# Fitting a minibinder to a helical surface

How does a small protein grip a long helical surface where oily side chains lie among charged ones? It must shield the nonpolar groups from water while leaving the charges solvated or paired. Here a 71-residue minibinder with two helices faces that problem on a zinc-ribbon domain-containing protein from Bacillota.

Target sequence: MDGFDDFGKKLENAGKKLFKKTKEFADTTKLSIKLKDLEIDLDNLYQEAGKKAYHNEDAKEVFAQITALLEQIESVKAEIAEAKDMKICSNCKAEMPKDAVACMKCGNKFE

Starting binder: SPEGARRRRDREIVEESLGILIPAYLDFAGTIDLRFARGEISERKKRASFEIFNRQRINQLGEIAEVARDN

This is the structural model for those sequences.
Amino acid sequence: MDGFDDFGKKLENAGKKLFKKTKEFADTTKLSIKLKDLEIDLDNLYQEAGKKAYHNEDAKEVFAQITALLEQIESVKAEIAEAKDMKICSNCKAEMPKDAVACMKCGNKFE
Amino acid sequence: SPEGARRRRDREIVEESLGILIPAYLDFAGTIDLRFARGEISERKKRASFEIFNRQRINQLGEIAEVARDN
């Protein structure tokens, strides 16, 4: 994905408006693909955990991998929000503008 | 006229943006294919990567088309 770093650099000479949206595309597309890759891995781990549960097998290692993967997924979601100049509501996980003082979906205050 | 000059400049910026973006889109798609060919991603991940890439590309091109229509 090194071509996307060069992509953002070449677009510097476009207008500031198009440059900002093009850089947002490059940053968010890379992160969105990474998020989906992690979600596919999570699906596979849930299936493995279910198979172990059905066969009365120890799933402790699979559970640890699921927990670690969920942490990575939350981190990538935060990176995506940051690349879009947004933040994530801690209560309902909706994306909000960075200058929002309260979540527009659930009413949670961010102060 | 000042309006005509502004519209010509905006059109030139859109054209320059497309001239850079389209080759970069082809390079990005080639990277996904290469990762699959190398065994770095599964067929499911390759398909999902192209789905996300194509959706984001269409959105970006739609934004550029909207700037062009305003000229």

Every structure and binding outcome here is predicted rather than measured. Each round makes replacements in the running best, initially the starting binder.

## Round 1: p.Val14Asp and p.Ile52Asp

Q: How do p.Val14Asp and p.Ile52Asp change binding?

A: They erode predicted binding and are discarded. On the binder's second helix, Ile52 lies against target Ser32, Ile33 and Lys36, while first-helix Val14 has no steady partner. Burying a charge at position 52 could be costly, but the variant cannot be placed reliably, and neither replacement is tested alone.

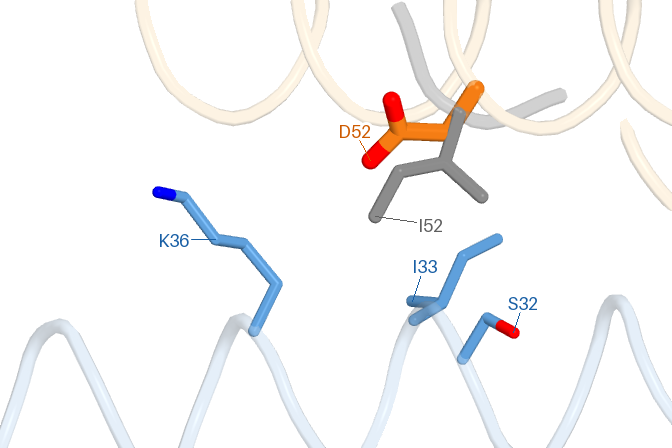
Binder p.Ile52Asp overlaid on the earlier pose, old side chain gray and new orange, with target Ser32, Ile33 and Lys36 in blue. In every panel, a dashed line is a polar contact in that particular model; only those that persist from model to model count as bonds in the text.

## Round 2: p.Phe28Tyr

Q: Judge p.Phe28Tyr: does binding drop?

A: Yes, predicted binding drops, so the binder keeps Phe28, whose ring meets target Thr29 and Ile33. Tyrosine adds only a hydroxyl, which may lack room or a partner, though the variant's pose is too uncertain to tell.

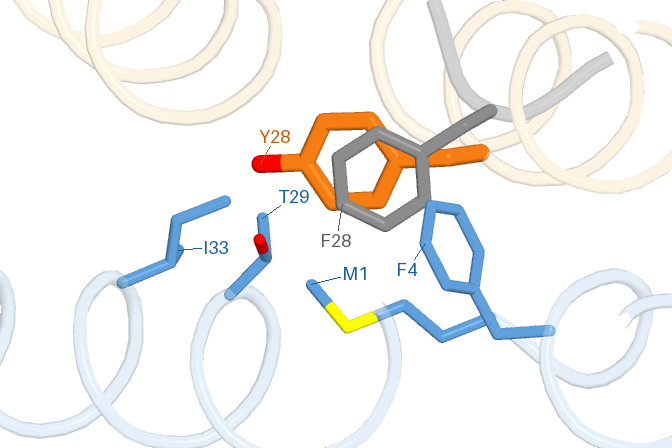
Binder p.Phe28Tyr overlaid on the earlier pose, with target Met1, Phe4, Thr29 and Ile33.

## Round 3: p.Asp10Val and p.Val67Phe

Q: With p.Asp10Val and p.Val67Phe, does the binder become less sticky?

A: No, it is predicted to be far stickier and becomes the running best. Neither old residue has a steady contact. Now binder Val10 meets target Leu11, and binder Phe67 covers target Leu11, Ala14, Gly15 and Leu18. Burying this nonpolar patch probably helps, although the pose also shifts and the replacements share the credit.

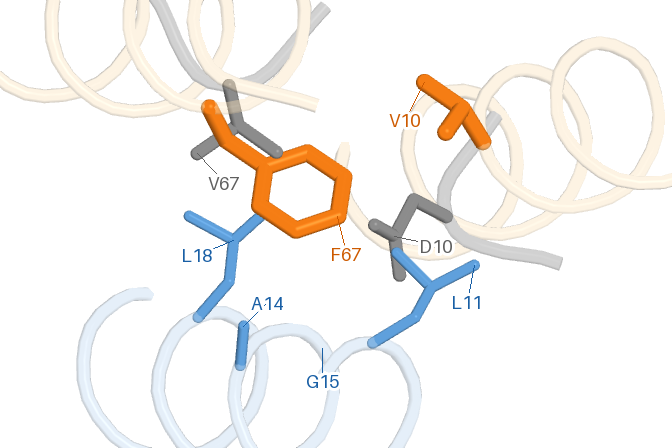
Binder p.Asp10Val and p.Val67Phe with target Leu11, Ala14, Gly15 and Leu18, the old binder overlaid on the new pose.

## Round 4: p.Lys45Tyr

Q: Would you expect p.Lys45Tyr to loosen the binder's hold?

A: Yes, the modelled hold loosens, so binder Lys45 stays. Lysine rests against target Asp37 and Ile40 and forms a salt bridge with Asp41. Tyrosine touches target Lys36 instead, and its neutral ring presumably suits this acidic stretch less well.

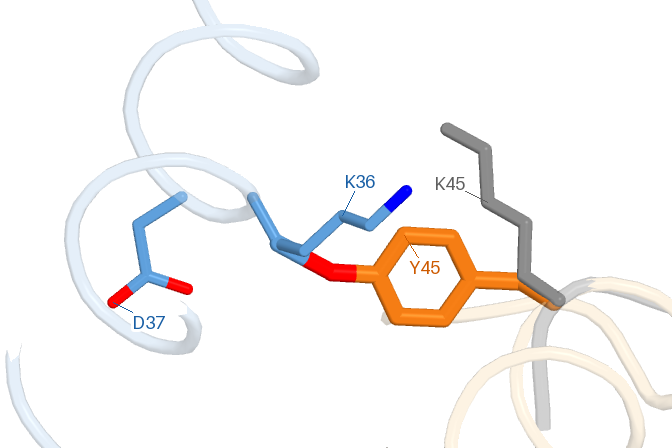
Binder p.Lys45Tyr with target Lys36 and Asp37, the old binder overlaid on the new pose.

## Round 5: p.Ile13Asn and p.Arg44Lys

Q: Are p.Ile13Asn and p.Arg44Lys expected to increase affinity?

A: No, a decrease is expected, and neither is kept. Binder Ile13 nestles against target Leu11, Gly15 and Phe19, whereas polar asparagine only grazes Gly15 and Leu18. At binder position 44, lysine still meets target Ile40 but loses arginine's salt bridge to Asp43. Either loss could matter.

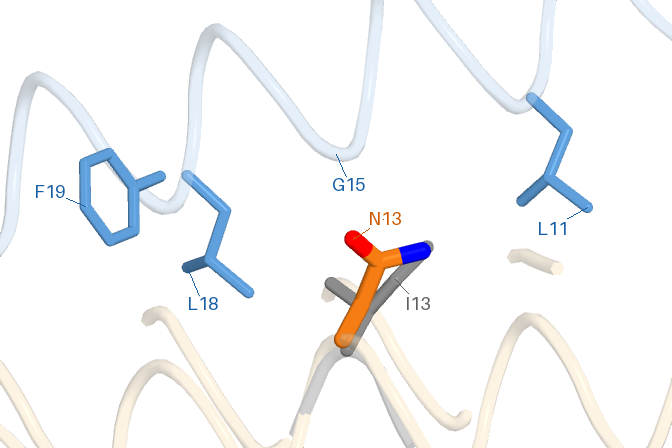
Binder p.Ile13Asn with target Leu11, Gly15, Leu18 and Phe19.

## Round 6: p.Ile52Thr and p.Glu63Asp

Q: Is a variant with p.Ile52Thr and p.Glu63Asp likely to gain or lose affinity?

A: It is predicted to lose affinity and is set aside. The binder's smaller, more polar Thr52 gives up target Ser32 and Ile33 and scarcely reaches Lys36. Binder Asp63 preserves the salt bridge to target Lys21, making position 52 the likelier cause.

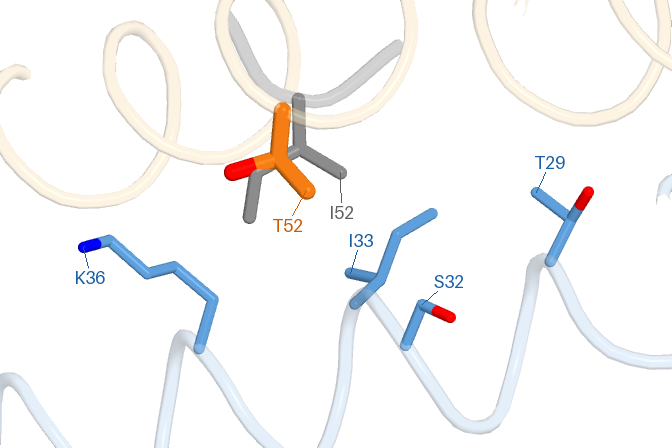
Binder p.Ile52Thr with target Thr29, Ser32, Ile33 and Lys36.

## Round 7: p.Arg44Ala

Q: What does p.Arg44Ala do to binding?

A: It erodes predicted binding, so binder Arg44 remains. Alanine loses both the contact with target Ile40 and the salt bridge to Asp43. This lone replacement suggests that arginine's reach, charge or both contribute.

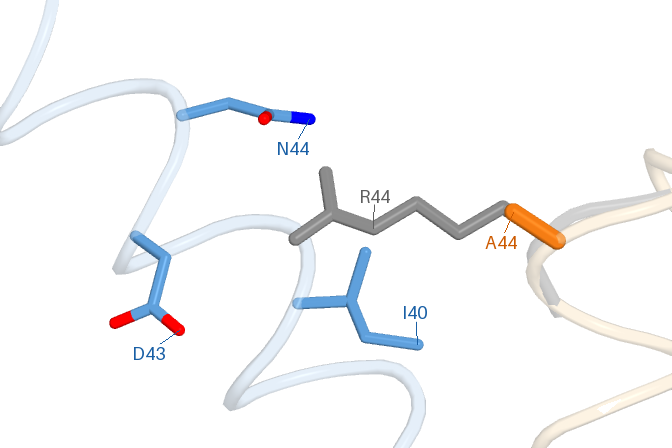
Binder p.Arg44Ala with target Ile40, Asp43 and Asn44.

## Round 8: p.Ala24Leu and p.Ile52Gln

Q: Judge p.Ala24Leu with p.Ile52Gln: does binding drop?

A: No, predicted binding holds about steady, and the running best stands. Binder Ala24 only brushes target Ala26, while leucine reaches Phe25, Ala26, Thr29 and Lys30. Binder Gln52 gives up isoleucine's packing, just skimming target Lys36. A gain may offset a loss, though other contacts also rearrange.

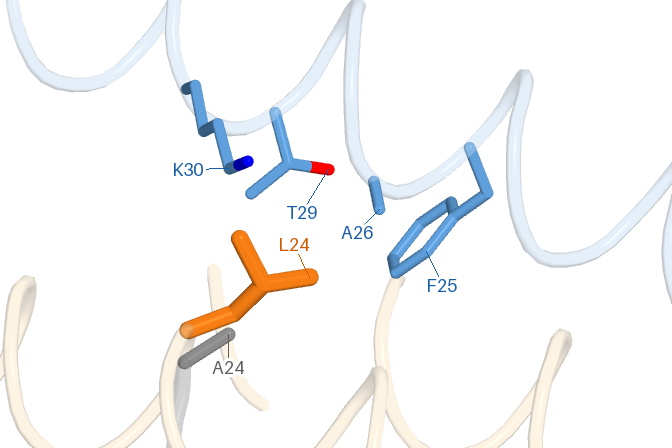
Binder p.Ala24Leu with target Phe25, Ala26, Thr29 and Lys30, the old binder overlaid on the new pose.

## Round 9: p.Arg44Lys and p.Lys45Arg

Q: With p.Arg44Lys and p.Lys45Arg, is the binder less sticky?

A: Yes, it is computed to be less sticky, and the swap is dropped. Binder Arg45 still pairs with target Asp41, but binder Lys44 loses target Ile40 and Asp43. Net charge is unchanged, so side-chain geometry seems to matter.

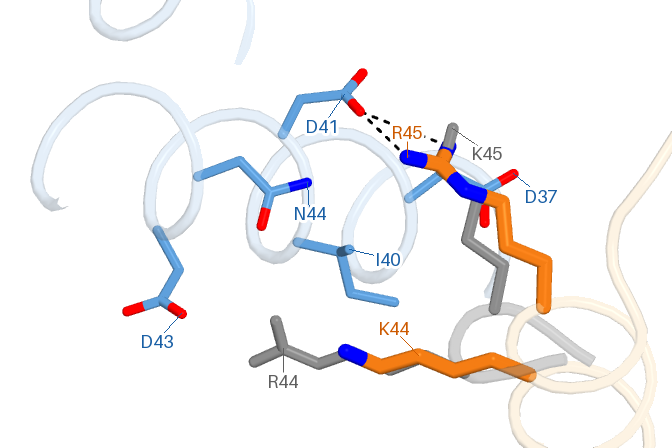
Binder p.Arg44Lys and p.Lys45Arg with target Asp37, Ile40, Asp41 and Asp43.

## Round 10: p.Gln56Asn and p.Arg57Phe

Q: Would you expect p.Gln56Asn and p.Arg57Phe to loosen the hold?

A: No, the modelled hold tightens, giving a new running best. Binder Gln56 rests on target Thr29, whereas the shorter asparagine hydrogen-bonds to it. Binder Arg57 has no steady partner, but phenylalanine meets target Phe25. The hydrogen bond, the aromatic contact or both may be responsible.

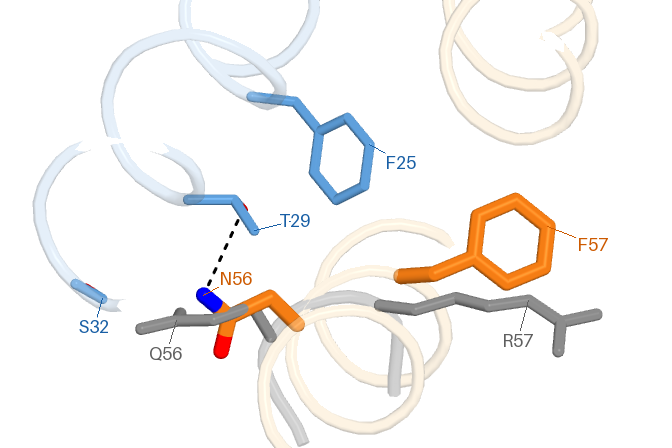
Binder p.Gln56Asn and p.Arg57Phe with target Phe25, Thr29 and Ser32.

## Round 11: p.Ser17Arg

Q: Is p.Ser17Arg expected to increase affinity?

A: No, little change is expected, and binder Ser17 stays. Arginine keeps serine's contact with target Leu18 and adds Phe19. However, binder Ile13 and Glu16 lose that same ring, so contacts may simply be traded.

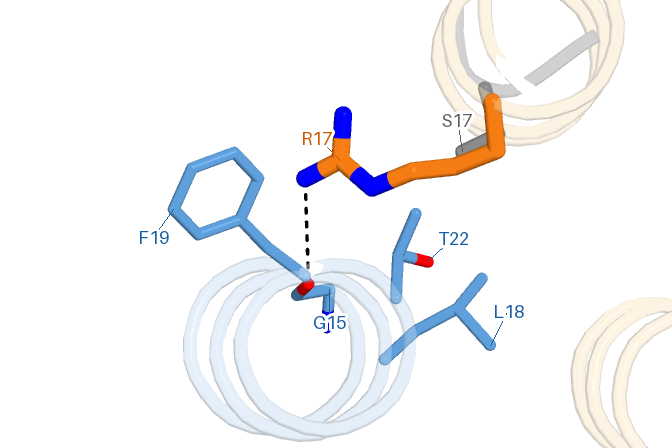
Binder p.Ser17Arg with target Gly15, Leu18, Phe19 and Thr22.

## Round 12: p.Glu16Asp and p.Phe53Tyr

Q: Is affinity likely to rise or fall with p.Glu16Asp and p.Phe53Tyr?

A: Likely neither; predicted affinity holds, and the pair is not adopted. Either acid at binder position 16 touches target Phe19. Binder Tyr53 retains target Phe25 and Thr29 and adds Ile33, without evident benefit.

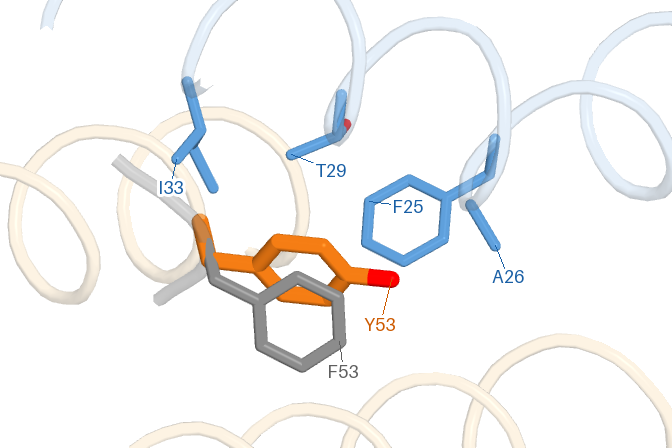
Binder p.Phe53Tyr with target Phe25, Ala26, Thr29 and Ile33.

## Round 13: p.Ser17Leu and p.Ile64Arg

Q: How do p.Ser17Leu and p.Ile64Arg change binding?

A: They erode predicted binding severely and are discarded. Binder Leu17 keeps target Leu18 and adds Phe19 and Thr22. Binder Arg64 exchanges isoleucine's packing against target Leu18 for a hydrogen bond to Thr22. Placing a charge beside that oily patch is the likelier problem, though it is not tested alone.

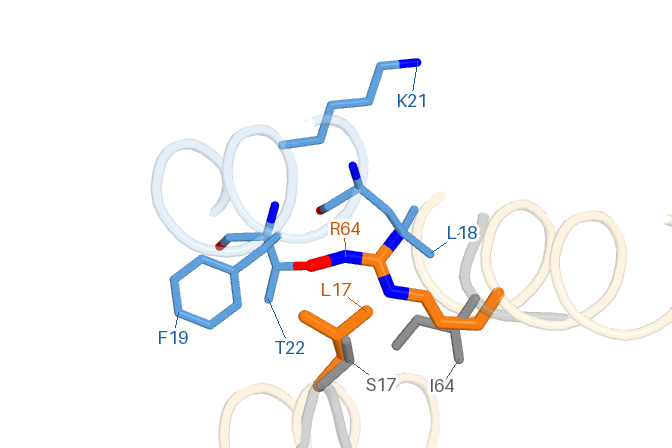
Binder p.Ser17Leu and p.Ile64Arg with target Leu18, Phe19, Lys21 and Thr22.

## Round 14: p.Arg6Glu and p.Ser17Ala

Q: Judge p.Arg6Glu with p.Ser17Ala: does binding drop?

A: No, computed binding stays about level, and neither is carried forward. Binder position 6 keeps target Phe7 but loses Leu11, while binder Ala17 keeps target Leu18 and adds Phe19. Both positions may be tolerant, or their effects may cancel.

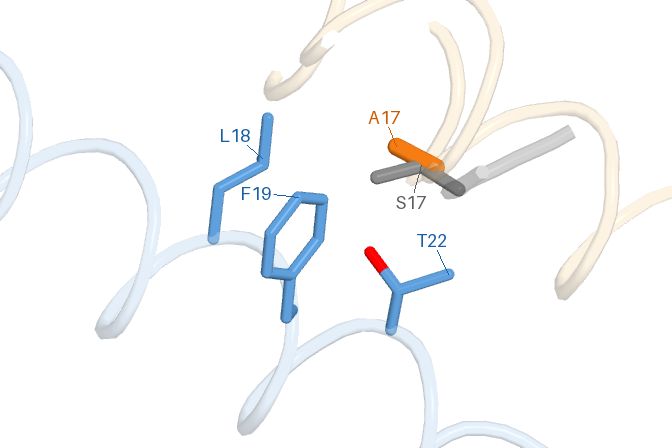
Binder p.Ser17Ala with target Leu18, Phe19 and Thr22.

## Round 15: p.Phe53Met

Q: Does p.Phe53Met make the binder less sticky?

A: No, it is predicted to be stickier and becomes the running best. Methionine keeps target Thr29 but releases Phe25. Meanwhile, binder Tyr25 gains target Phe25, and binder Phe28 gains target Ala26. Removing a rigid ring may let these neighbours settle closer.

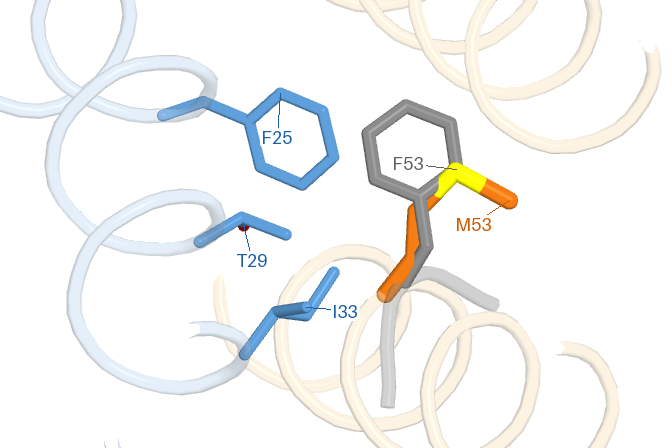
Binder p.Phe53Met with target Phe25, Thr29 and Ile33.

## Round 16: p.Met53Leu

Q: Would you expect p.Met53Leu to loosen the hold?

A: No, the modelled hold is essentially unchanged, so binder Met53 stays. Leucine touches target Phe25 as well as Thr29. Either nonaromatic, hydrophobic side chain seems to suit this spot.

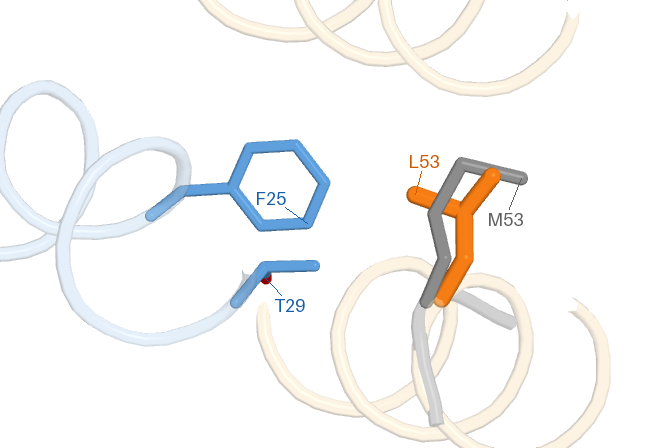
Binder p.Met53Leu with target Phe25 and Thr29.

## What this target wants from a binder

The overall best carries p.Asp10Val, p.Phe53Met, p.Gln56Asn, p.Arg57Phe and p.Val67Phe. Its interface is confidently modelled, and it is predicted to bind far better than the start.

Its sequence: SPEGARRRRVREIVEESLGILIPAYLDFAGTIDLRFARGEISERKKRASFEIMNRNFINQLGEIAEFARDN

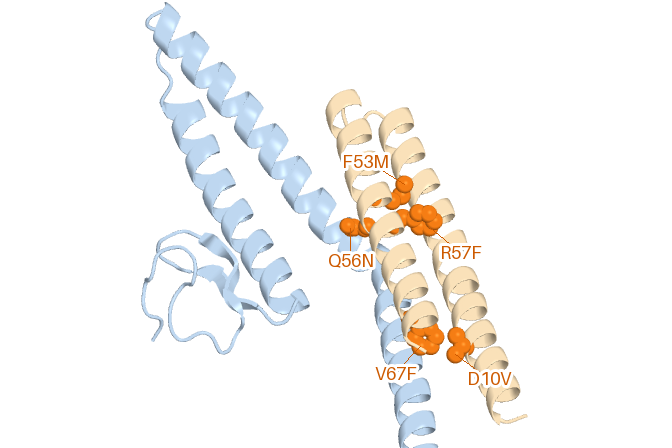
The whole final complex, target pale blue and binder pale orange, with side chains that differ from the start as orange spheres.

The predictions favor nonpolar cover for the target's Leu11 to Phe19 stretch, supplied by binder Val10, Ile13, Ile64 and Phe67. Along target Phe25 to Ile33, they favor binder Phe28, Ile52, methionine or leucine at 53, and hydrogen-bonding Asn56 together with aromatic Phe57. At the acidic end, they favor binder Arg44 and Lys45, paired with target Asp43 and Asp41.

They disfavor a hydroxyl on the binder's Phe28 and removing or swapping its basic pair. Polar replacements at binder positions 13, 52 and 64 also look risky, though that evidence comes from paired changes. Extra contacts alone, as at binder position 17, need not improve predicted binding.